Nanobody mutations at the surface of a bacterial DNA polymerase beta domain protein

The surface covered by the nanobody consisted of a helical stretch bearing phenylalanines, small nonpolar residues and glutamates, together with nearby loops, part of a strand and the start of another helix. It belonged to a bacterial protein region annotated as a DNA polymerase beta domain. All structures and binding effects described here were computed, and none was measured.

Target sequence: MLTQEQILSLLRRNKAYLCHEYGVKTIGIFGSYAKGCATEESDVDVLVEFERPIGFRFVEFAEYLEKLLGRHVDVLTPAGVQGIRMAAVAMDIAGSVVCV

Starting nanobody (VHH) sequence: QVQLQESGGGLVQSGGSLRLSCAASRNISDFNAMGWYRQAPGNQRELVASISNDGSTEYVDSVKGRFTISRDIAENTVYLQMNSLNPEDTAVYYCKGALFGRRGTGNYWGKGTQVTVSS

A model of the two together, with the target as the first chain:
């Protein structure tokens, strides 16, 4: 099982590629890995902001992250956070983010 | 279990307009992107227009200013308004939706709707 530090290190080492290839502006983790309570079954929850619309390359981007981290990922954007109807869930995400 | 159904294709004279619709079997706000591709005989399927979760849009250069992508979340439908059509717009138009996450991952396609523009 990857640690939080290992996940952050992998994202950090690849940030230049993500910026150039996919237009990533900011990227971080939230959820169980950010809180330190992840299990072997936990997905890596990733919050990403793009400089410009990524369009249909979103699935390609998300699959790249899965290959990079060797685990299933859930990818959320700021627009996705704003679409969360339960304010407590949205606030929990915002409060737990660990940026690279 | 994502289903996309196109409608609104047909025959139109050069300079005319059509509006394509794509109805989805699930909440369209769940898609990270939705949009339209087209394929003329003998050619590869090409992107025409897309709309992302945040409402931002993208168009191929050849349709800019003529085509408008939009969505109606309440109707679970994505639209392509096609104005100033010319014969080179003739193709089968496919709706595409892209999902990533626990509720499904992948690219989902409709069956296509034929658009034919006569000179």

Residues were numbered sequentially along each chain, without an antibody numbering scheme. In the starting complex, target F56 was surrounded by binder A33 in CDR1, Y37 and L47 in the framework, S50 in CDR2, and K96 and A98 in CDR3. Binder F100 lay against target F58, A62, E63, E66 and V73, and binder R102 formed a salt bridge with target D43. Binder N32, D54 and S56 met target F58, A79 and P53, respectively. Each design was made from the best one so far, called the parent, and compared with it.

The first design changed A to V at position 33 in CDR1 and was predicted to bind about as well as the parent. Alanine had contacted target F56, and the branched valine reached both F56 and G55. The extra bulk apparently fitted without adding much, and the starting sequence remained the parent.

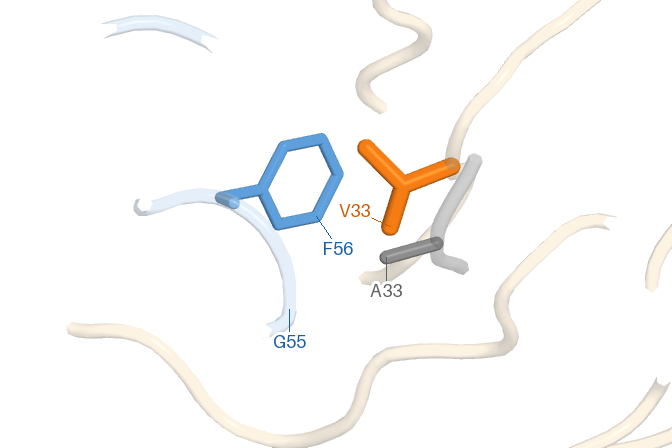
A to V at binder position 33 beside target G55 and F56, with the old side chain in gray, the new one in orange and target residues in blue. The close-ups each come from a single predicted structure, whose polar contacts are dashed; the description keeps to bonds found in a majority of the models.

Mutation of A to G at position 98 in CDR3 was predicted to be tolerated, with essentially no change in binding. The alanine methyl group had rested on target F56, whereas glycine only grazed F56 and V59. That methyl contact therefore seemed dispensable. The parent was unchanged.

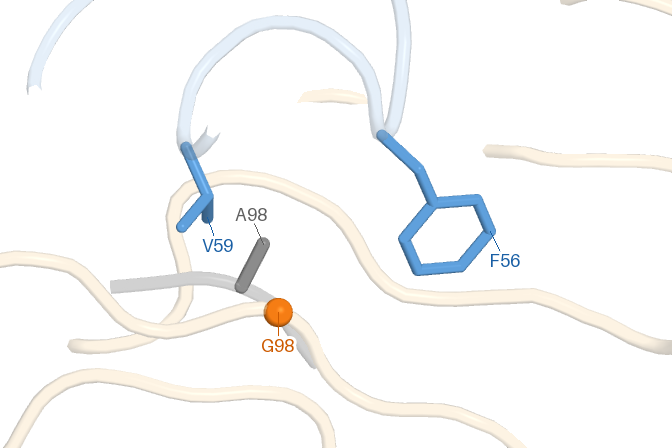
A to G at binder position 98, with target F56 and V59.

The next design combined A to V at position 33, T to I at position 57 in CDR2 and T to S at position 105 in CDR3. It was predicted to bind better and became the parent. Valine again extended the contact from target F56 to G55, while positions 57 and 105 had no persistent target contact before or after. Since valine alone had made no difference, the gain probably involved the other mutations or the combination, but the contacts did not show how.

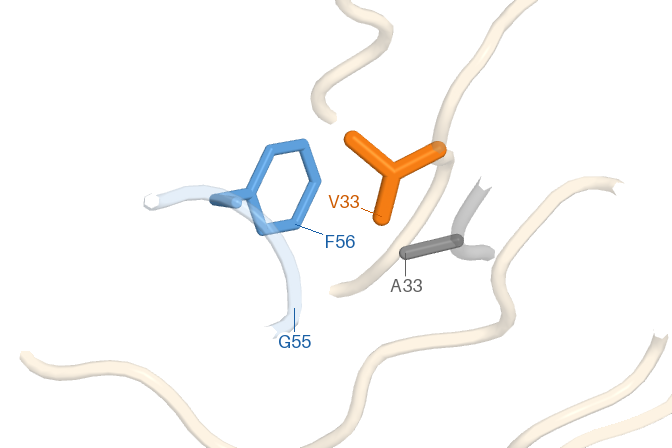
A to V at binder position 33, with target G55 and F56.

Changing K to G at position 96 in CDR3 was predicted to impair binding, and the mutation was discarded. Lysine had lain against target F56, and without it the nanobody could not be placed reliably on the target. The hydrocarbon portion of a lysine can cover an aromatic ring, so its removal may have opened one wall of the pocket around F56.

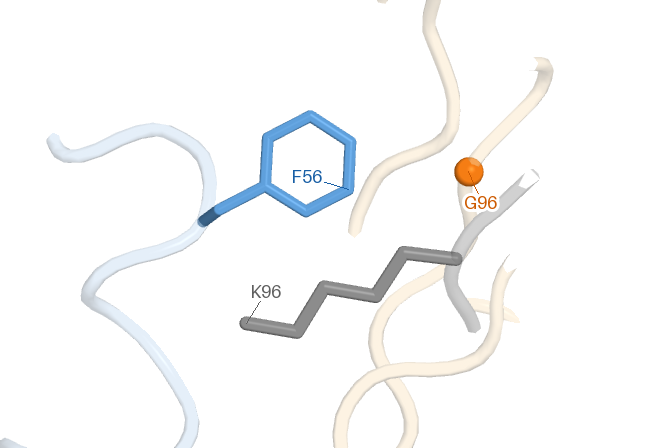
K to G at binder position 96, with target F56.

A design with K to P at position 96 and F to V at position 100, both in CDR3, was predicted to bind much worse and was set aside. In the parent, K96 touched target F56, and F100 spanned target A62, E63, E66 and V73. The mutant had no dependable binding geometry. Proline restricts the backbone and valine lacks the reach of a phenyl ring, so either mutation could have been responsible.

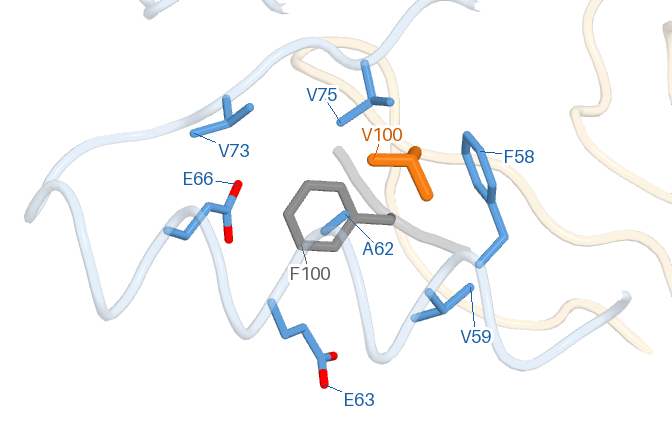
F to V at binder position 100, with target F58, V59, A62, E63, E66, V73 and V75.

D to R at position 54 in CDR2, together with F to L at position 100, was predicted to be highly damaging. Aspartate had lightly touched target T77 and A79, and phenylalanine had covered the patch from A62 to V73. The mutant's placement was too uncertain to assign new contacts. A long positive side chain may have been ill suited to the first site, or leucine a poor substitute for a flat ring at the second. Neither mutation was kept.

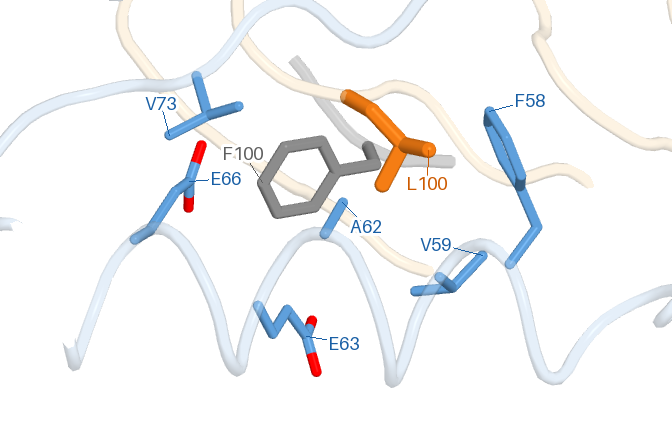
F to L at binder position 100, with target F58, V59, A62, E63, E66 and V73.

The single mutation G to A at position 35 in CDR1 was predicted to impair binding severely and was rejected. Glycine had been in marginal contact with target F56, and the alanine design gave no reliable complex. So large an effect from one methyl group suggested that the absence of a side chain here left room needed by the target's ring.

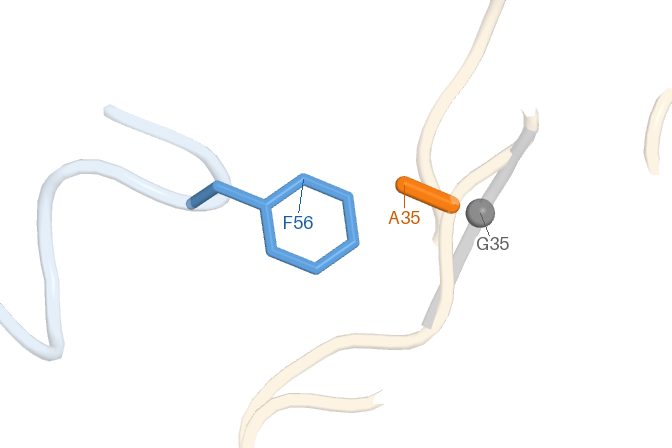
G to A at binder position 35, with the variant laid onto the parent's pose beside target F56.

Another design carried S to P at position 50 in CDR2, with A to T at position 98 and L to Q at position 99 in CDR3. It was predicted to bind far worse, so the parent stood. S50 and A98 had both bordered target F56, and L99 had brushed V59, but no trustworthy pose emerged for the mutant. Proline may have distorted the backbone beside the pocket, or threonine may have crowded it. The effects could not be separated from each other or from that of the polar glutamine.

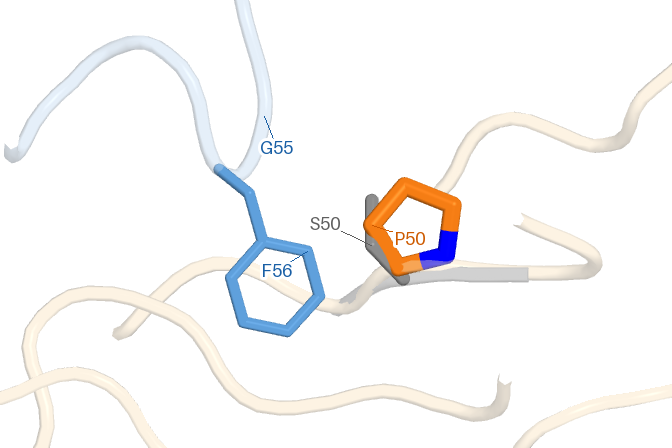
S to P at binder position 50, with the variant laid onto the parent's pose beside target G55 and F56.

On its own, L to I at position 99 was predicted to improve binding, and it was carried forward. Leucine had only skimmed target V59, and isoleucine made no lasting target contact, so the contacts did not explain the gain. Isoleucine branches closer to the backbone and might have favored a useful CDR3 conformation.

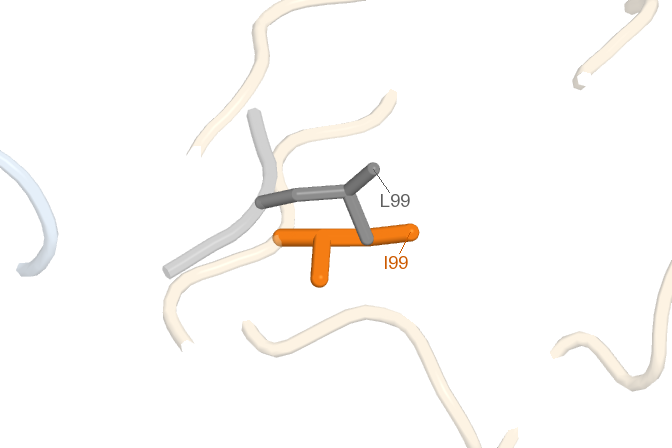
L to I at binder position 99, with no target residue close enough to be drawn.

With V to L at position 33, the design was predicted to bind much worse, and valine was retained. Valine had fitted against target G55 and F56, whereas leucine left the binding arrangement unresolved. Both are nonpolar, and alanine had also been accommodated, which pointed to a size limit at this edge of the pocket.

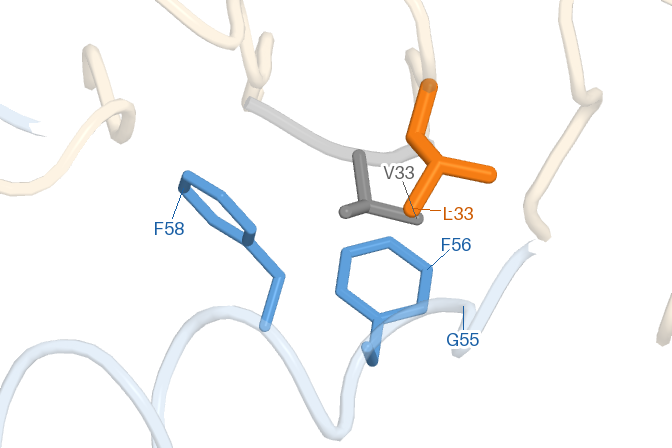
V to L at binder position 33, with target G55, F56 and F58.

The pairing of E to Y at position 58 in CDR2 with A to S at position 98 was predicted to be strongly damaging and was dropped. Glutamate had made glancing contact with target P53, I54 and G55, which tyrosine did not maintain. Serine still touched target F56, as alanine had. A hydroxyl group may have been unfavorable beside that ring, or the loss of glutamate may have mattered, but these modest contact changes did not identify the cause.

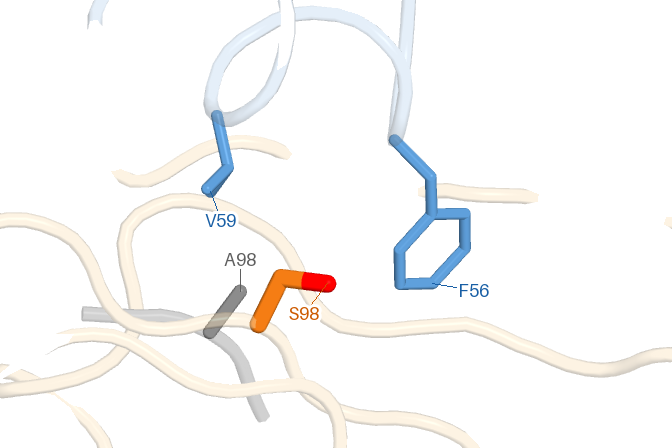
A to S at binder position 98, with target F56 and V59.

A to G at position 98 was then combined with G to S at position 101 in CDR3. This was predicted to be advantageous, and the design became the new parent. Position 98 went from resting on target F56 to lightly touching F56 and V59, and position 101 had no stable target contact with either residue. Binder F100 also lost a contact with target V59. The contacts thus offered no explanation, although moving a flexible glycine within the loop could have altered its shape. G98 alone had been neutral in the starting sequence, but S101 was never tested separately.

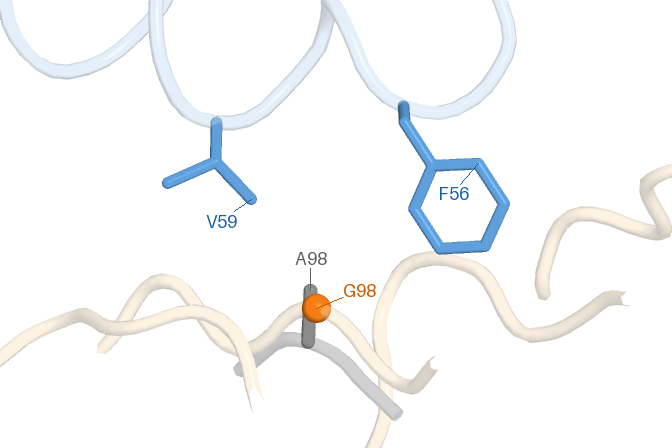
A to G at binder position 98, with target F56 and V59.

V to Y at position 33 with S to T at position 50 was predicted to impair binding greatly, and neither was adopted. Valine had contacted target G55 and F56, and serine had contacted F56. The mutant could not be positioned with any certainty. Both mutations added bulk around the same ring, and the tyrosine was consistent with the size limit inferred from leucine, although threonine may also have contributed.

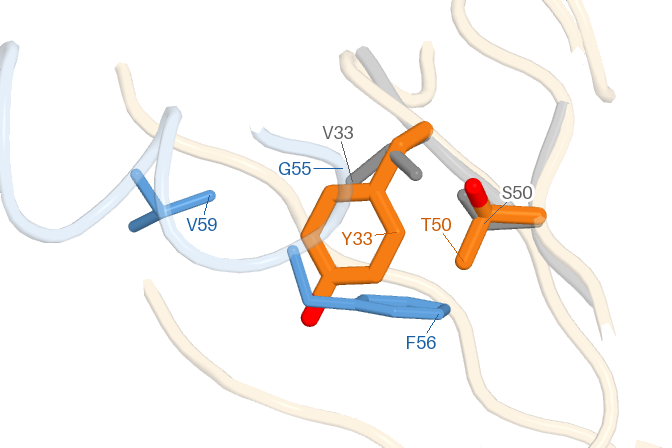
V to Y at binder position 33 and S to T at position 50, with the variant laid onto the parent's pose beside target G55, F56 and V59.

Mutation of N to L at position 107 in CDR3 was predicted to improve binding and was incorporated into the parent. Asparagine had made only slight contact with target F56, while leucine settled against V59. Replacing a polar amide with a hydrocarbon side chain probably suited this exposed valine and extended the nonpolar interface beyond the pocket.

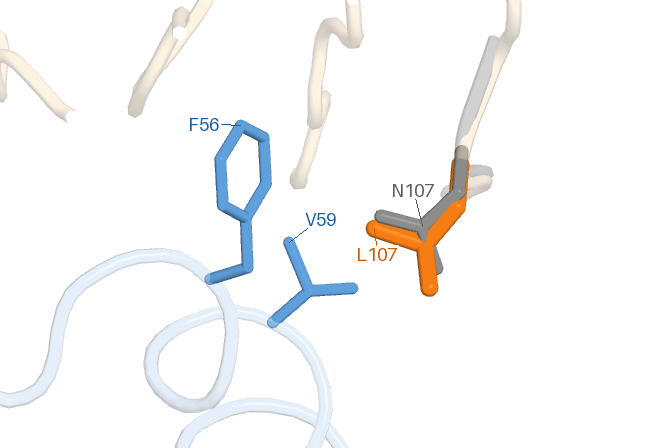
N to L at binder position 107, with target F56 and V59.

For D to P at position 54, binding was predicted to be far worse, and the parent was kept. In this parent, aspartate formed a hydrogen bond with target T77 and lay against A79. Proline contacted A79 and G80 but could not make that bond. Its constraint on the CDR2 backbone may have added to the cost.

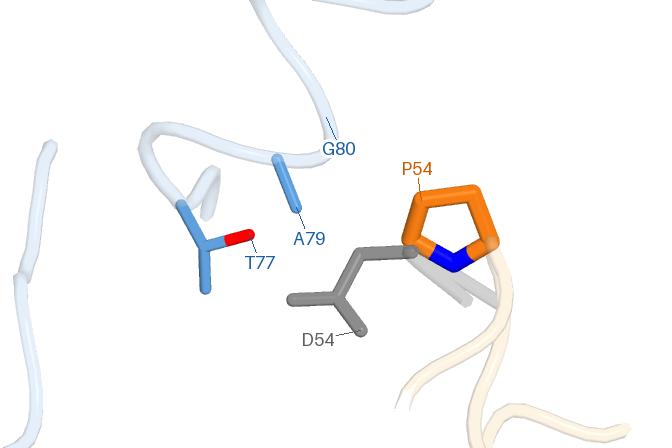
D to P at binder position 54, with target T77, A79 and G80.

D to Y at position 54 was predicted to bind worse and was not carried forward. Tyrosine also touched target A79 and G80 and lost the hydrogen bond to T77. The added contact from a large ring apparently did not compensate for the polar interaction.

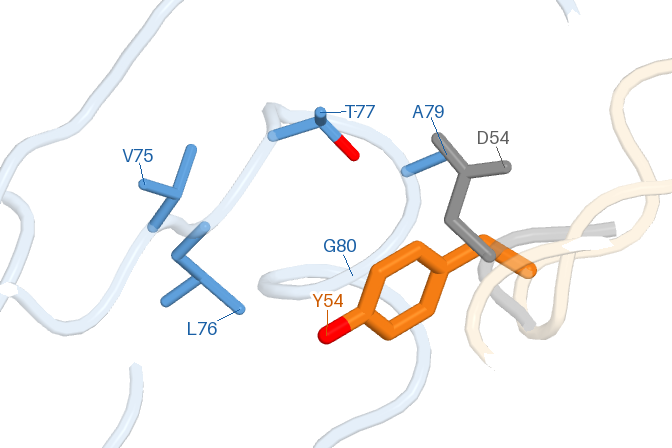
D to Y at binder position 54, with target V75, L76, T77, A79 and G80.

D to S at position 54 was predicted to be damaging, and aspartate stayed in place. Serine preserved the contact with target A79 but formed no hydrogen bond with T77, perhaps because it was too short. Proline, tyrosine and serine differ widely in size, and their shared loss of this bond suggested that it was aspartate's main contribution.

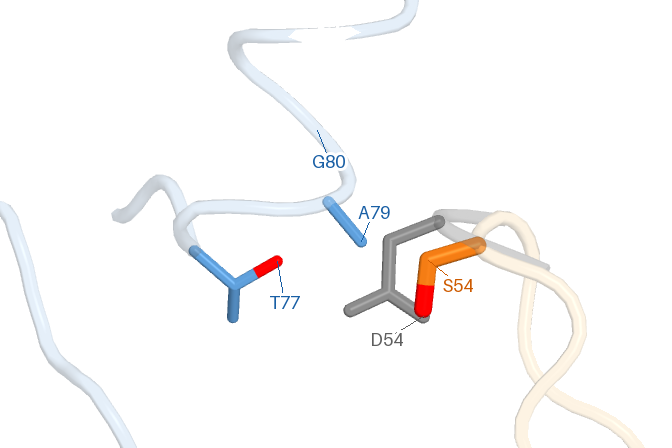
D to S at binder position 54, with target T77, A79 and G80.

Changing F to E at position 100 was predicted to impair binding sharply, and the mutation was rejected. Phenylalanine had covered target A62, E63, E66 and V73. Glutamate kept only A62 and brought its negative charge close to E66. Lost packing and charge repulsion probably both contributed, since a neutral ring can lie along the hydrocarbon portions of glutamates without repelling them.

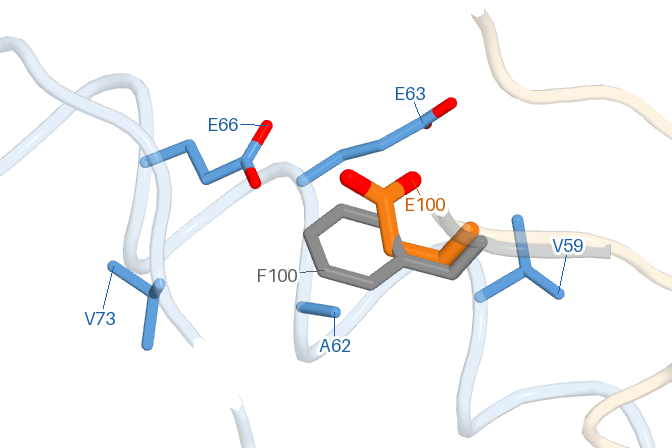
F to E at binder position 100, with target V59, A62, E63, E66 and V73.

The best design overall was the parent established by N to L at position 107. It differed from the start in carrying V33, I57, G98, I99, S101, S105 and L107, and it was predicted to bind far better, with a confidently modelled interface. In this complex, binder S105 formed a hydrogen bond with target E63, although it had shown no steady contact when introduced. Binder R102 kept its salt bridge with target D43 and also lay against H72.

Final nanobody sequence: QVQLQESGGGLVQSGGSLRLSCAASRNISDFNVMGWYRQAPGNQRELVASISNDGSIEYVDSVKGRFTISRDIAENTVYLQMNSLNPEDTAVYYCKGGIFSRRGSGLYWGKGTQVTVSS

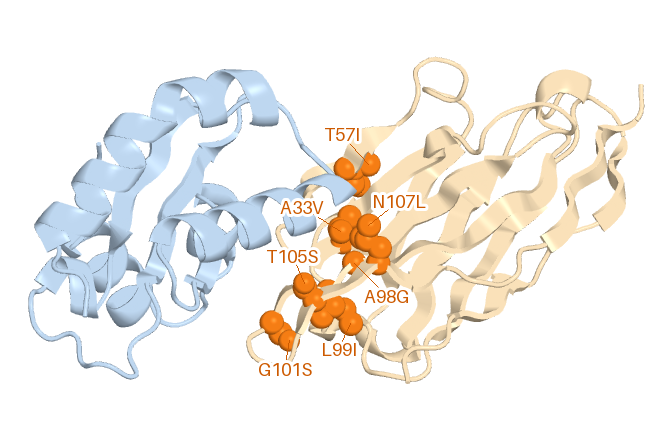
The whole final complex, with the target in pale blue, the binder in pale orange and the side chains that differ from the start as orange spheres.

Taken together, the predictions favored a close-fitting pocket for target F56, with alanine or valine at binder position 33, glycine at 35, lysine at 96 and glycine or alanine at 98. Binder Y37, L47 and S50 completed the pocket, although none was varied alone. Beyond it, the predictions favored an aromatic ring at 100 over target A62, E63, E66 and V73, aspartate at 54 to bond with target T77, and a nonpolar leucine at 107 against target V59. Isoleucine at 99 was also preferred, for reasons the contacts did not reveal, while the salt bridge from R102 was present in both the starting and final complexes but went untested. The changes to avoid, according to the predictions, were added bulk at 33 beyond valine or at 35 beyond glycine, removal of the K96 side chain, loss of the hydrogen bond at 54, and a negative charge at 100 beside target E66.